An antibody Fv against a DUF3077 domain-containing protein from Pseudomonadaceae

The target sequence: MHPSDSFPGFTPLHAGEHGSLLGFRSDAPATELYDEAVQRQCAALSLLCALSGSSNLNELSGEPLSGCMQAIRLLCSDAAGLYSAAWESVQQNPA

The starting binder: VH: QVQLVQSGAELKKPGSSVKVSCKASGYLIEVLTINWVKQAPGQGLEWIGRIEAFNDETHYNQDFKDKATLTVDKSTNTAYMELSSLRSEDTAVYYCARDFLPFLKDWGQGTLVTVSS VL: DIQMTQSPSTLSASVGDRVTITCKASENVKIYLSWYQQKPGKAPKLLIYGISNLNTGVPSRFSGSGSGTDFTLTISSLQPDDFATYYCGQSYDDPVTFGQGTKVEVK

The two are predicted to dock like this:
Amino acid sequence: MHPSDSFPGFTPLHAGEHGSLLGFRSDAPATELYDEAVQRQCAALSLLCALSGSSNLNELSGEPLSGCMQAIRLLCSDAAGLYSAAWESVQQNPA
Amino acid sequence: QVQLVQSGAELKKPGSSVKVSCKASGYLIEVLTINWVKQAPGQGLEWIGRIEAFNDETHYNQDFKDKATLTVDKSTNTAYMELSSLRSEDTAVYYCARDFLPFLKDWGQGTLVTVSS
Amino acid sequence: DIQMTQSPSTLSASVGDRVTITCKASENVKIYLSWYQQKPGKAPKLLIYGISNLNTGVPSRFSGSGSGTDFTLTISSLQPDDFATYYCGQSYDDPVTFGQGTKVEVK
């Protein structure tokens, strides 16, 4: 089999959602998927630390603060999908 | 890419204690689970325990429950293992290692603790 | 505690040989089986996780197989860099336990 004429497969980041625009290479190793999840978890925690250490949090306008909260939600959601994908990848046995 | 760097070798007298450090770089330690492993001279690997840095939850091998204490200092991104009431059989290289799922993927370089009178 | 028993304890081999190391668990450990390589004075390195998955940077001459309680590490053509001690480990149930090790040495 010579896959030189094929593009590596694409797996949706959230496995139960058809039509997802974001995903990962289907051949990504479990270790890479896991570390991508950890990286996003770190980013979300760093943002939370910065926000909770701010002395002027109540002075932020609603749109910038809402955007930060959404960024945290997206990072956590993506991390959860990547952790799940890493675990599924570990359970596969090649034929 | 996470890297774990351990403190240097220790020479200790029986009855004293030692605190071995394991500093993480690349990630915040609080997203990691840090395991500690003992290897006595010429011997195999023996798991001491792990600490989930997010919530400070610890799980100990029963053989080490009264010997080792695992902690994390999030402000310095460092995990610690303290060994108490040192005896000659505590002489070993001690490793820290972080989980990739429940597998020990990234290891520190090891810390030799020598207990001699 | 789950006991991990490796065989052989020592293996003499030449470059180019096919090397097989076995590991038996006292209970079913499902996929929570890993293999580690350790050279003198160095930390262990994860070779294989989840029975058969190669860690990043591990050469394809290494492979893992097995299920449940019986597992095998195979080196298809031994290279000079492969002389080391190999450990299996289980992380299914606490405490994490390791085999006693298999030293692969020059014949």

The site is mostly helical. One target stretch presents A30, T31, Y34, D35, V38 and C42, and another presents A86, W87, V90 and Q91, followed by a loop carrying N93. Binder residues are always marked heavy or light, numbered sequentially along each chain; the rest are the target's. Heavy CDR-H1 lies against V38 and C42, CDR-H3 spans both stretches, and the light chain meets T31, W87 and V90.

All structures and binding outcomes here come from computer models of the complex, not from measurement. Each step mutates the best design so far, the incumbent.

1. How does predicted affinity change with heavy L101Y + light Y49N? It falls sharply. Heavy L101 ordinarily rests on Y34, W87 and V90, and light Y49, a framework residue, covers A30, T31 and V90. The variant finds no reliable pose. Adding polarity and shrinking a ring could both spoil this largely nonpolar fit.

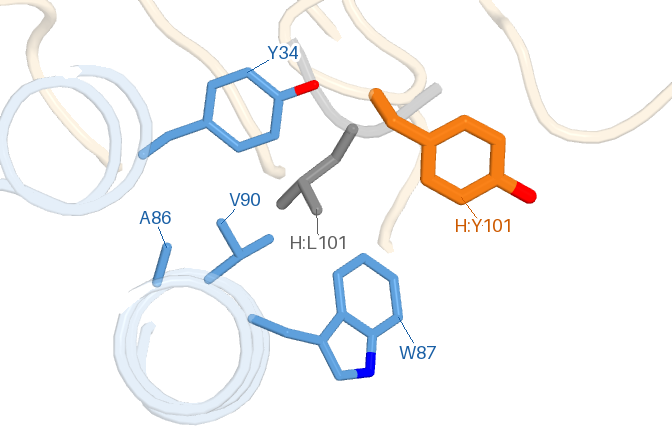
Heavy L101Y near Y34, W87 and V90, with the old side chain gray, the new one orange and target residues blue. Throughout, dashed lines are the polar contacts of just the one model drawn; the description keeps to bonds found in a majority of the models.

2. Does light Y49E + light S52T hurt or help? It is predicted to hurt badly, leaving the binding position uncertain. Glutamate puts a charge where the ring covers A30 and V90, which is probably costly. Threonine keeps the hydroxyl that light S52 offers N93, but adds a branch.

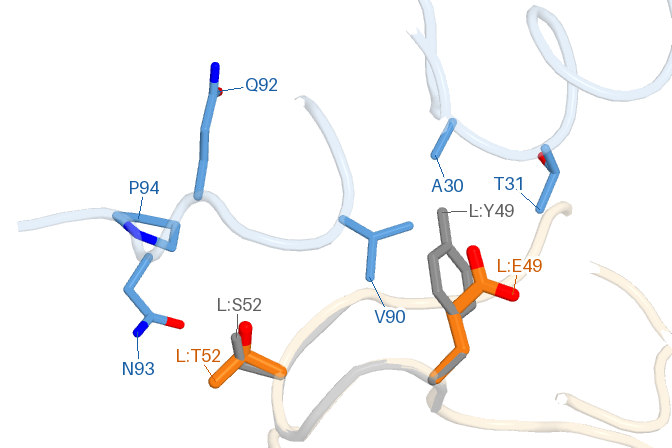
Light Y49E + light S52T, laid onto the incumbent's pose, near A30, T31, V90 and N93.

3. Can you tell whether heavy D99N + heavy K105R improves or worsens binding? It improves predicted binding, and this becomes the incumbent. Heavy R105 keeps the lysine's contact with T31 and adds a salt bridge to D35, already paired with heavy R98. Heavy N99 only grazes Y34, as the aspartate does, though shedding negative charge may suit an acidic neighborhood. Heavy L101 trades V90 for A86, and heavy P102 reaches W87. Either mutation could contribute.

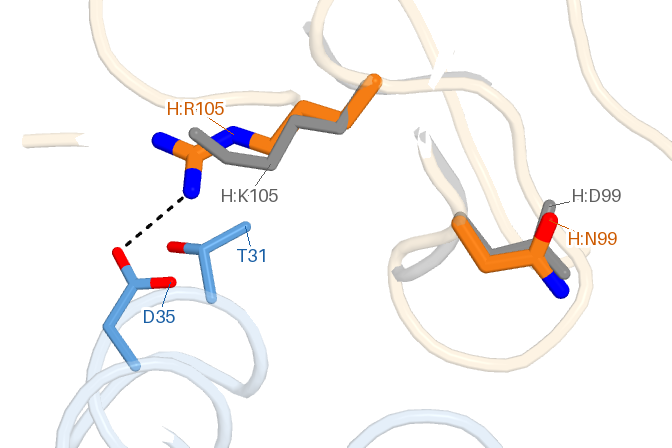
Heavy D99N + heavy K105R with T31 and D35.

4. Would heavy R98F + light G50R be preferred over the incumbent? No, the incumbent is predicted to bind far better. Light R50 gains hydrogen bonds to the backbone of V90 and Q92, and heavy Y27 gains one to D35. But heavy F98 exchanges the D35 salt bridge for packing on Y34, and heavy P102 and light I31 leave W87. The lost charge pair may outweigh the gains, or arginine may crowd the glycine's space.

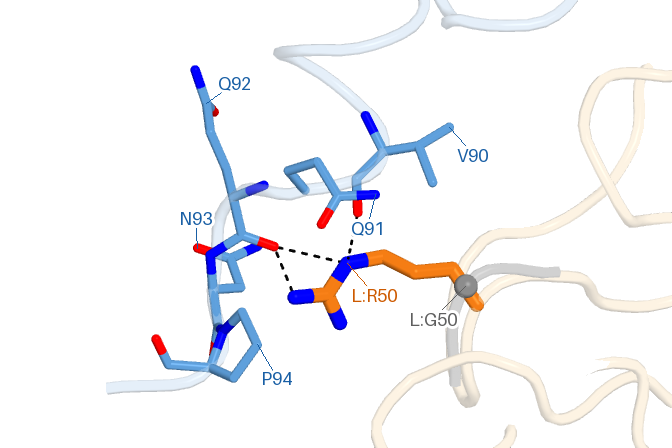
Light G50R beside V90, Q92 and N93.

5. Would light I31N + light Y32G help or hurt? Neither, really, in the prediction, so the incumbent stays. Light I31 packs against W87, V90 and Q91, while asparagine only brushes the last two. Glycine gives up the contact of light Y32 with W87. This edge of the interface apparently contributes little.

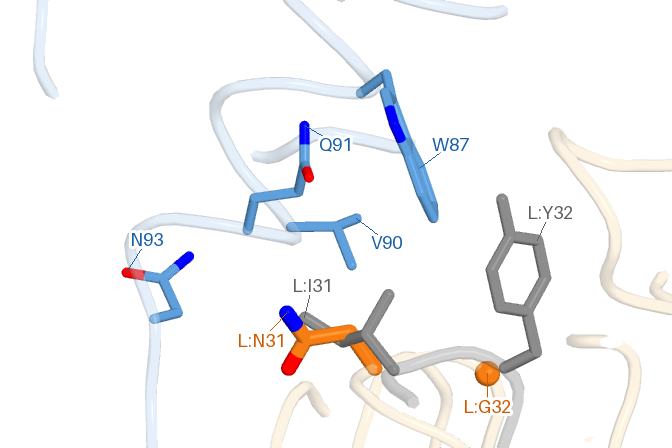
Light I31N + light Y32G near W87, V90 and Q91.

6. What happens to predicted affinity with heavy Y27F + heavy F100E + heavy L101V + light Y49L? It drops steeply, and no convincing pose emerges. Heavy Y27, on V38 and Q39, loses just a hydroxyl. Heavy F100, on A30, T31 and Y34, becomes an acid close to D35, a plausible culprit, while heavy 101 and light 49 both shrink.

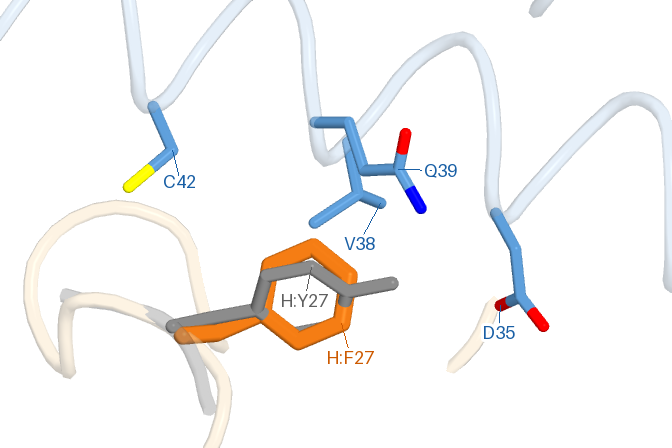
Heavy Y27F, laid onto the incumbent's pose, near V38, Q39 and C42.

7. Does heavy T33I + heavy L101F hurt or help? Neither; predicted binding holds level and the incumbent stands. Heavy 33 has no lasting target contact in either form. Heavy F101 keeps Y34, A86 and W87, adds V90 and forms a backbone hydrogen bond to Y34, while heavy P102 lets go of W87. The ring fits, without evident net gain.

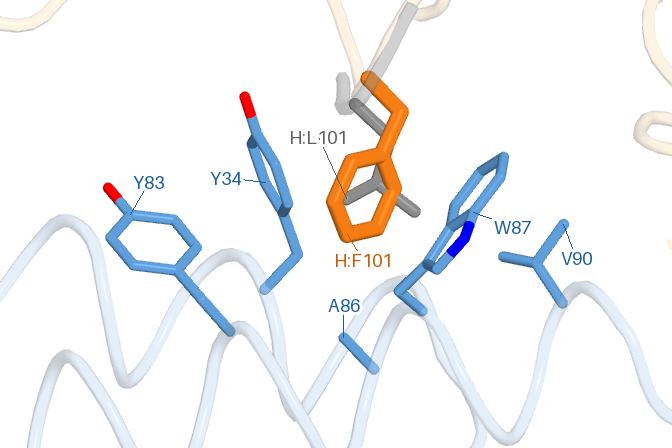
Heavy L101F among Y34, A86, W87 and V90.

8. Does heavy F100Y + light I31L improve or worsen binding? It greatly worsens predicted binding. Tyrosine keeps the phenylalanine's contacts and adds a hydrogen bond to the T31 backbone, yet heavy R105 loses its T31 packing and heavy F103 leaves V90. Light L31 retains only Q91. Since step 5 tolerates weaker packing at light 31, suspicion falls on the hydroxyl disturbing CDR-H3, though that remains an inference.

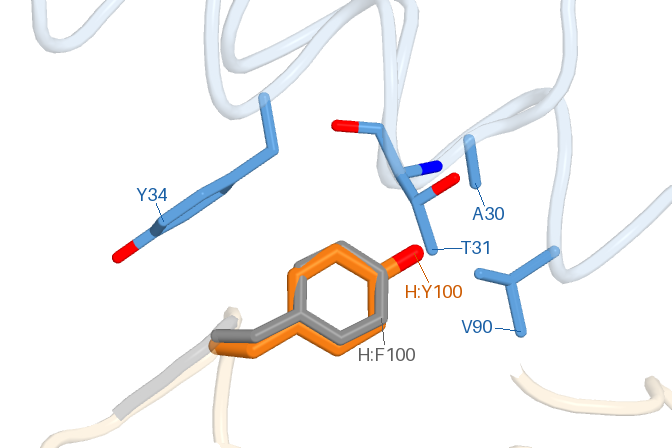
Heavy F100Y against A30, T31 and Y34.

9. Would you prefer heavy R98S + heavy F100Y + light N53D + light N55T to the incumbent? No, it is expected to bind much more weakly, and its pose is unsettled. Serine cannot reproduce the D35 salt bridge, and the hydroxyl returns at heavy 100. Light N53, against N93, turns acidic; light N55 has little contact with T31 to lose. The blame cannot be divided.

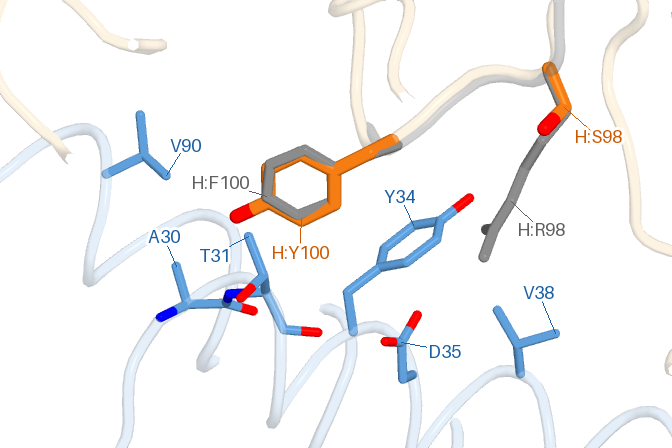
Heavy R98S + heavy F100Y near T31, Y34 and D35.

10. Would heavy L101F + light G50A help or hurt? The model sees little difference, so neither is kept. Heavy F101 again adds V90, and light A50 skims V90 just as glycine does. Meanwhile heavy P102 loses W87, heavy F103 loses V90 and light I31 loses Q91. Gains and losses may simply cancel.

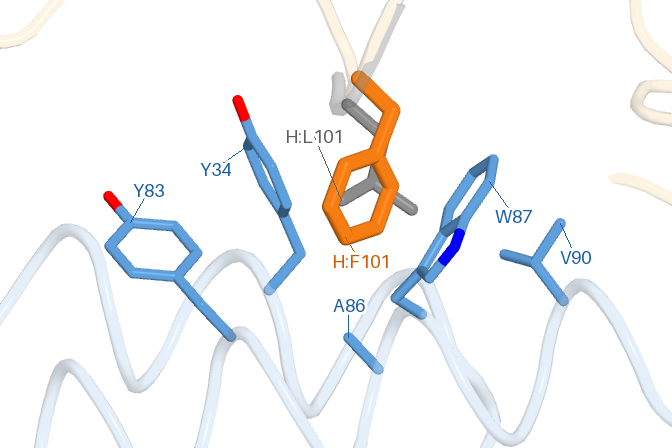
Heavy L101F with Y34, A86, W87 and V90.

11. Where does predicted affinity go with heavy N99F + heavy F100W + heavy L101N + light Y32F? Far down, with no dependable pose. Heavy 99 and 100 both grow bulkier beside Y34, and a polar amide replaces the leucine on Y34, A86 and W87. Crowding and lost hydrophobic packing seem likelier causes than the hydroxyl removed from light Y32.

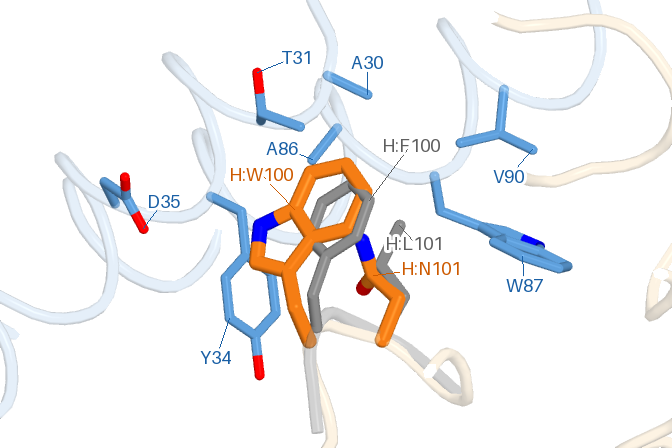
Heavy F100W + heavy L101N, laid onto the incumbent's pose, near T31, Y34 and W87.

12. Does heavy L28A + heavy N99K + heavy R105Y + light Y49L hurt or help? It hurts predicted binding severely, and the complex is poorly defined. Alanine shortens heavy L28, which rests on L45, and light 49 loses its ring. Tyrosine cannot form the salt bridge of heavy R105, and positive charge at heavy 99 evidently does not rescue the combination.

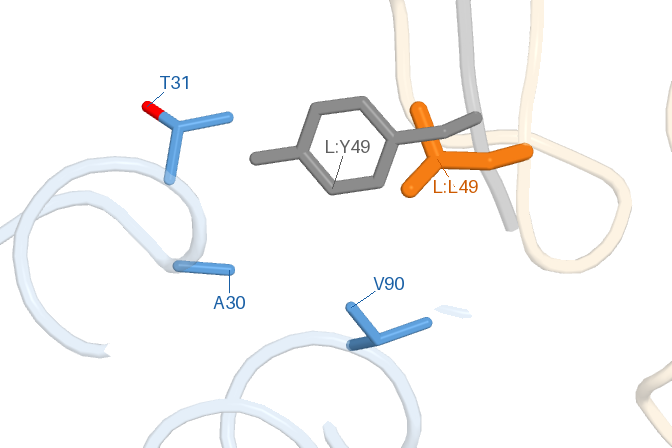
Light Y49L near A30, T31 and V90.

13. Can you tell whether heavy L28Q + heavy V31I + light Y49L + light N53D improves or worsens binding? It is predicted to be much worse, with no trustworthy placement. Glutamine brings polarity to L45, isoleucine adds bulk against V38, Q41 and C42, and aspartate brings charge to N93. Every replacement of light Y49 so far accompanies a steep fall, although none comes alone.

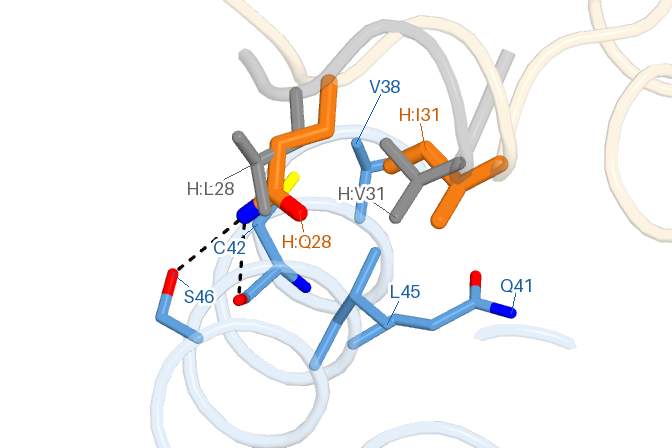
Heavy L28Q + heavy V31I near V38, Q41, C42 and L45.

14. Would heavy L28M + heavy L101A + heavy F103P + light I31W be preferred over the incumbent? No, the incumbent is far ahead in predicted binding, and the variant lacks a credible pose. Alanine probably leaves a gap between Y34 and W87, while proline removes the ring on V90 and constrains the loop. Methionine near L45 seems milder; tryptophan may crowd W87.

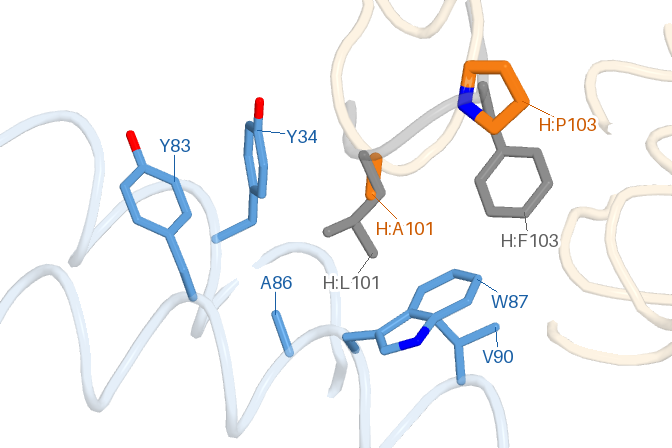
Heavy L101A + heavy F103P, laid onto the incumbent's pose, near Y34, W87 and V90.

15. Would heavy E30A + heavy A53G + heavy L101F + heavy P102K help or hurt? It is predicted to help, and becomes the incumbent. Heavy F101 adds V90 and the backbone hydrogen bond to Y34, and heavy Y27 gains packing on D35. Heavy A30 nearly lets go of L45, heavy K102 gives up the proline's W87 contact, and heavy 53 stays off the target. Heavy L101F also appears in two neutral steps, so contacts alone do not explain the gain. Removing an acid and adding a base may suit the region around D35.

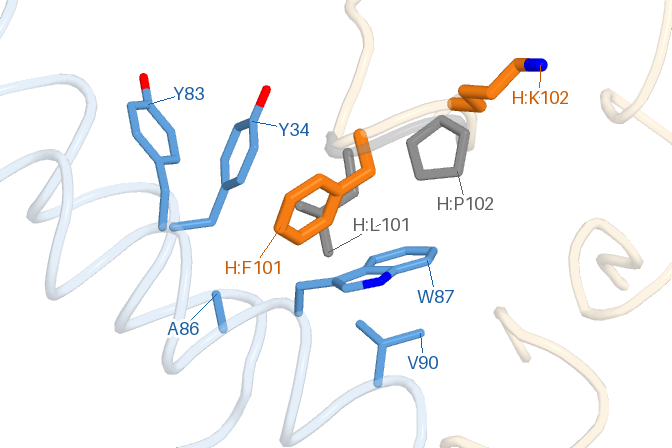
Heavy L101F + heavy P102K near Y34, A86, W87 and V90.

The best design overall carries heavy E30A + A53G + D99N + L101F + P102K + K105R, with the light chain unchanged. It is predicted to bind far better than the start, with moderate confidence in its modelled interface.

The final sequence: VH: QVQLVQSGAELKKPGSSVKVSCKASGYLIAVLTINWVKQAPGQGLEWIGRIEGFNDETHYNQDFKDKATLTVDKSTNTAYMELSSLRSEDTAVYYCARNFFKFLRDWGQGTLVTVSS VL: DIQMTQSPSTLSASVGDRVTITCKASENVKIYLSWYQQKPGKAPKLLIYGISNLNTGVPSRFSGSGSGTDFTLTISSLQPDDFATYYCGQSYDDPVTFGQGTKVEVK

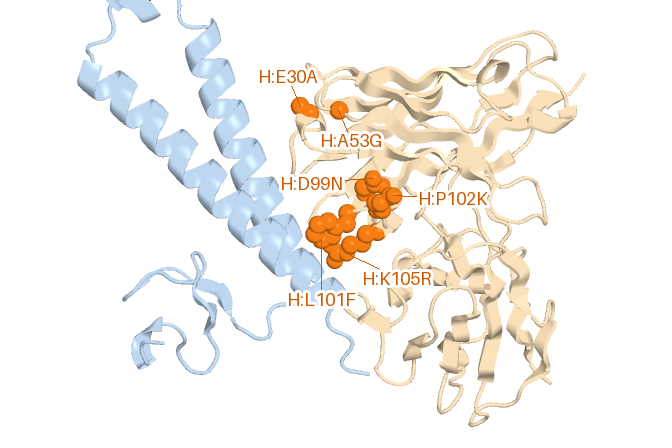
The whole final complex, with the target pale blue, the binder pale orange and side chains that differ from the start as orange spheres.

So what does this target want? The predictions favor arginines at heavy 98 and 105 facing D35, and a nonpolar core: phenylalanine at heavy 100 over A30, T31 and Y34, leucine or phenylalanine at heavy 101 between Y34 and W87, and phenylalanine at heavy 103 on V90. They favor keeping light Y49 across A30, T31 and V90, with heavy Y27, L28 and V31 along the helix from V38 to L45. Light 31 and 32 appear more forgiving.

The predictions disfavor removing either arginine, replacing light Y49, or putting polar or small side chains into the core, and an extra hydrogen bond does not guarantee a gain. Because every step combines mutations, these preferences are inferred from patterns, with no position tested alone.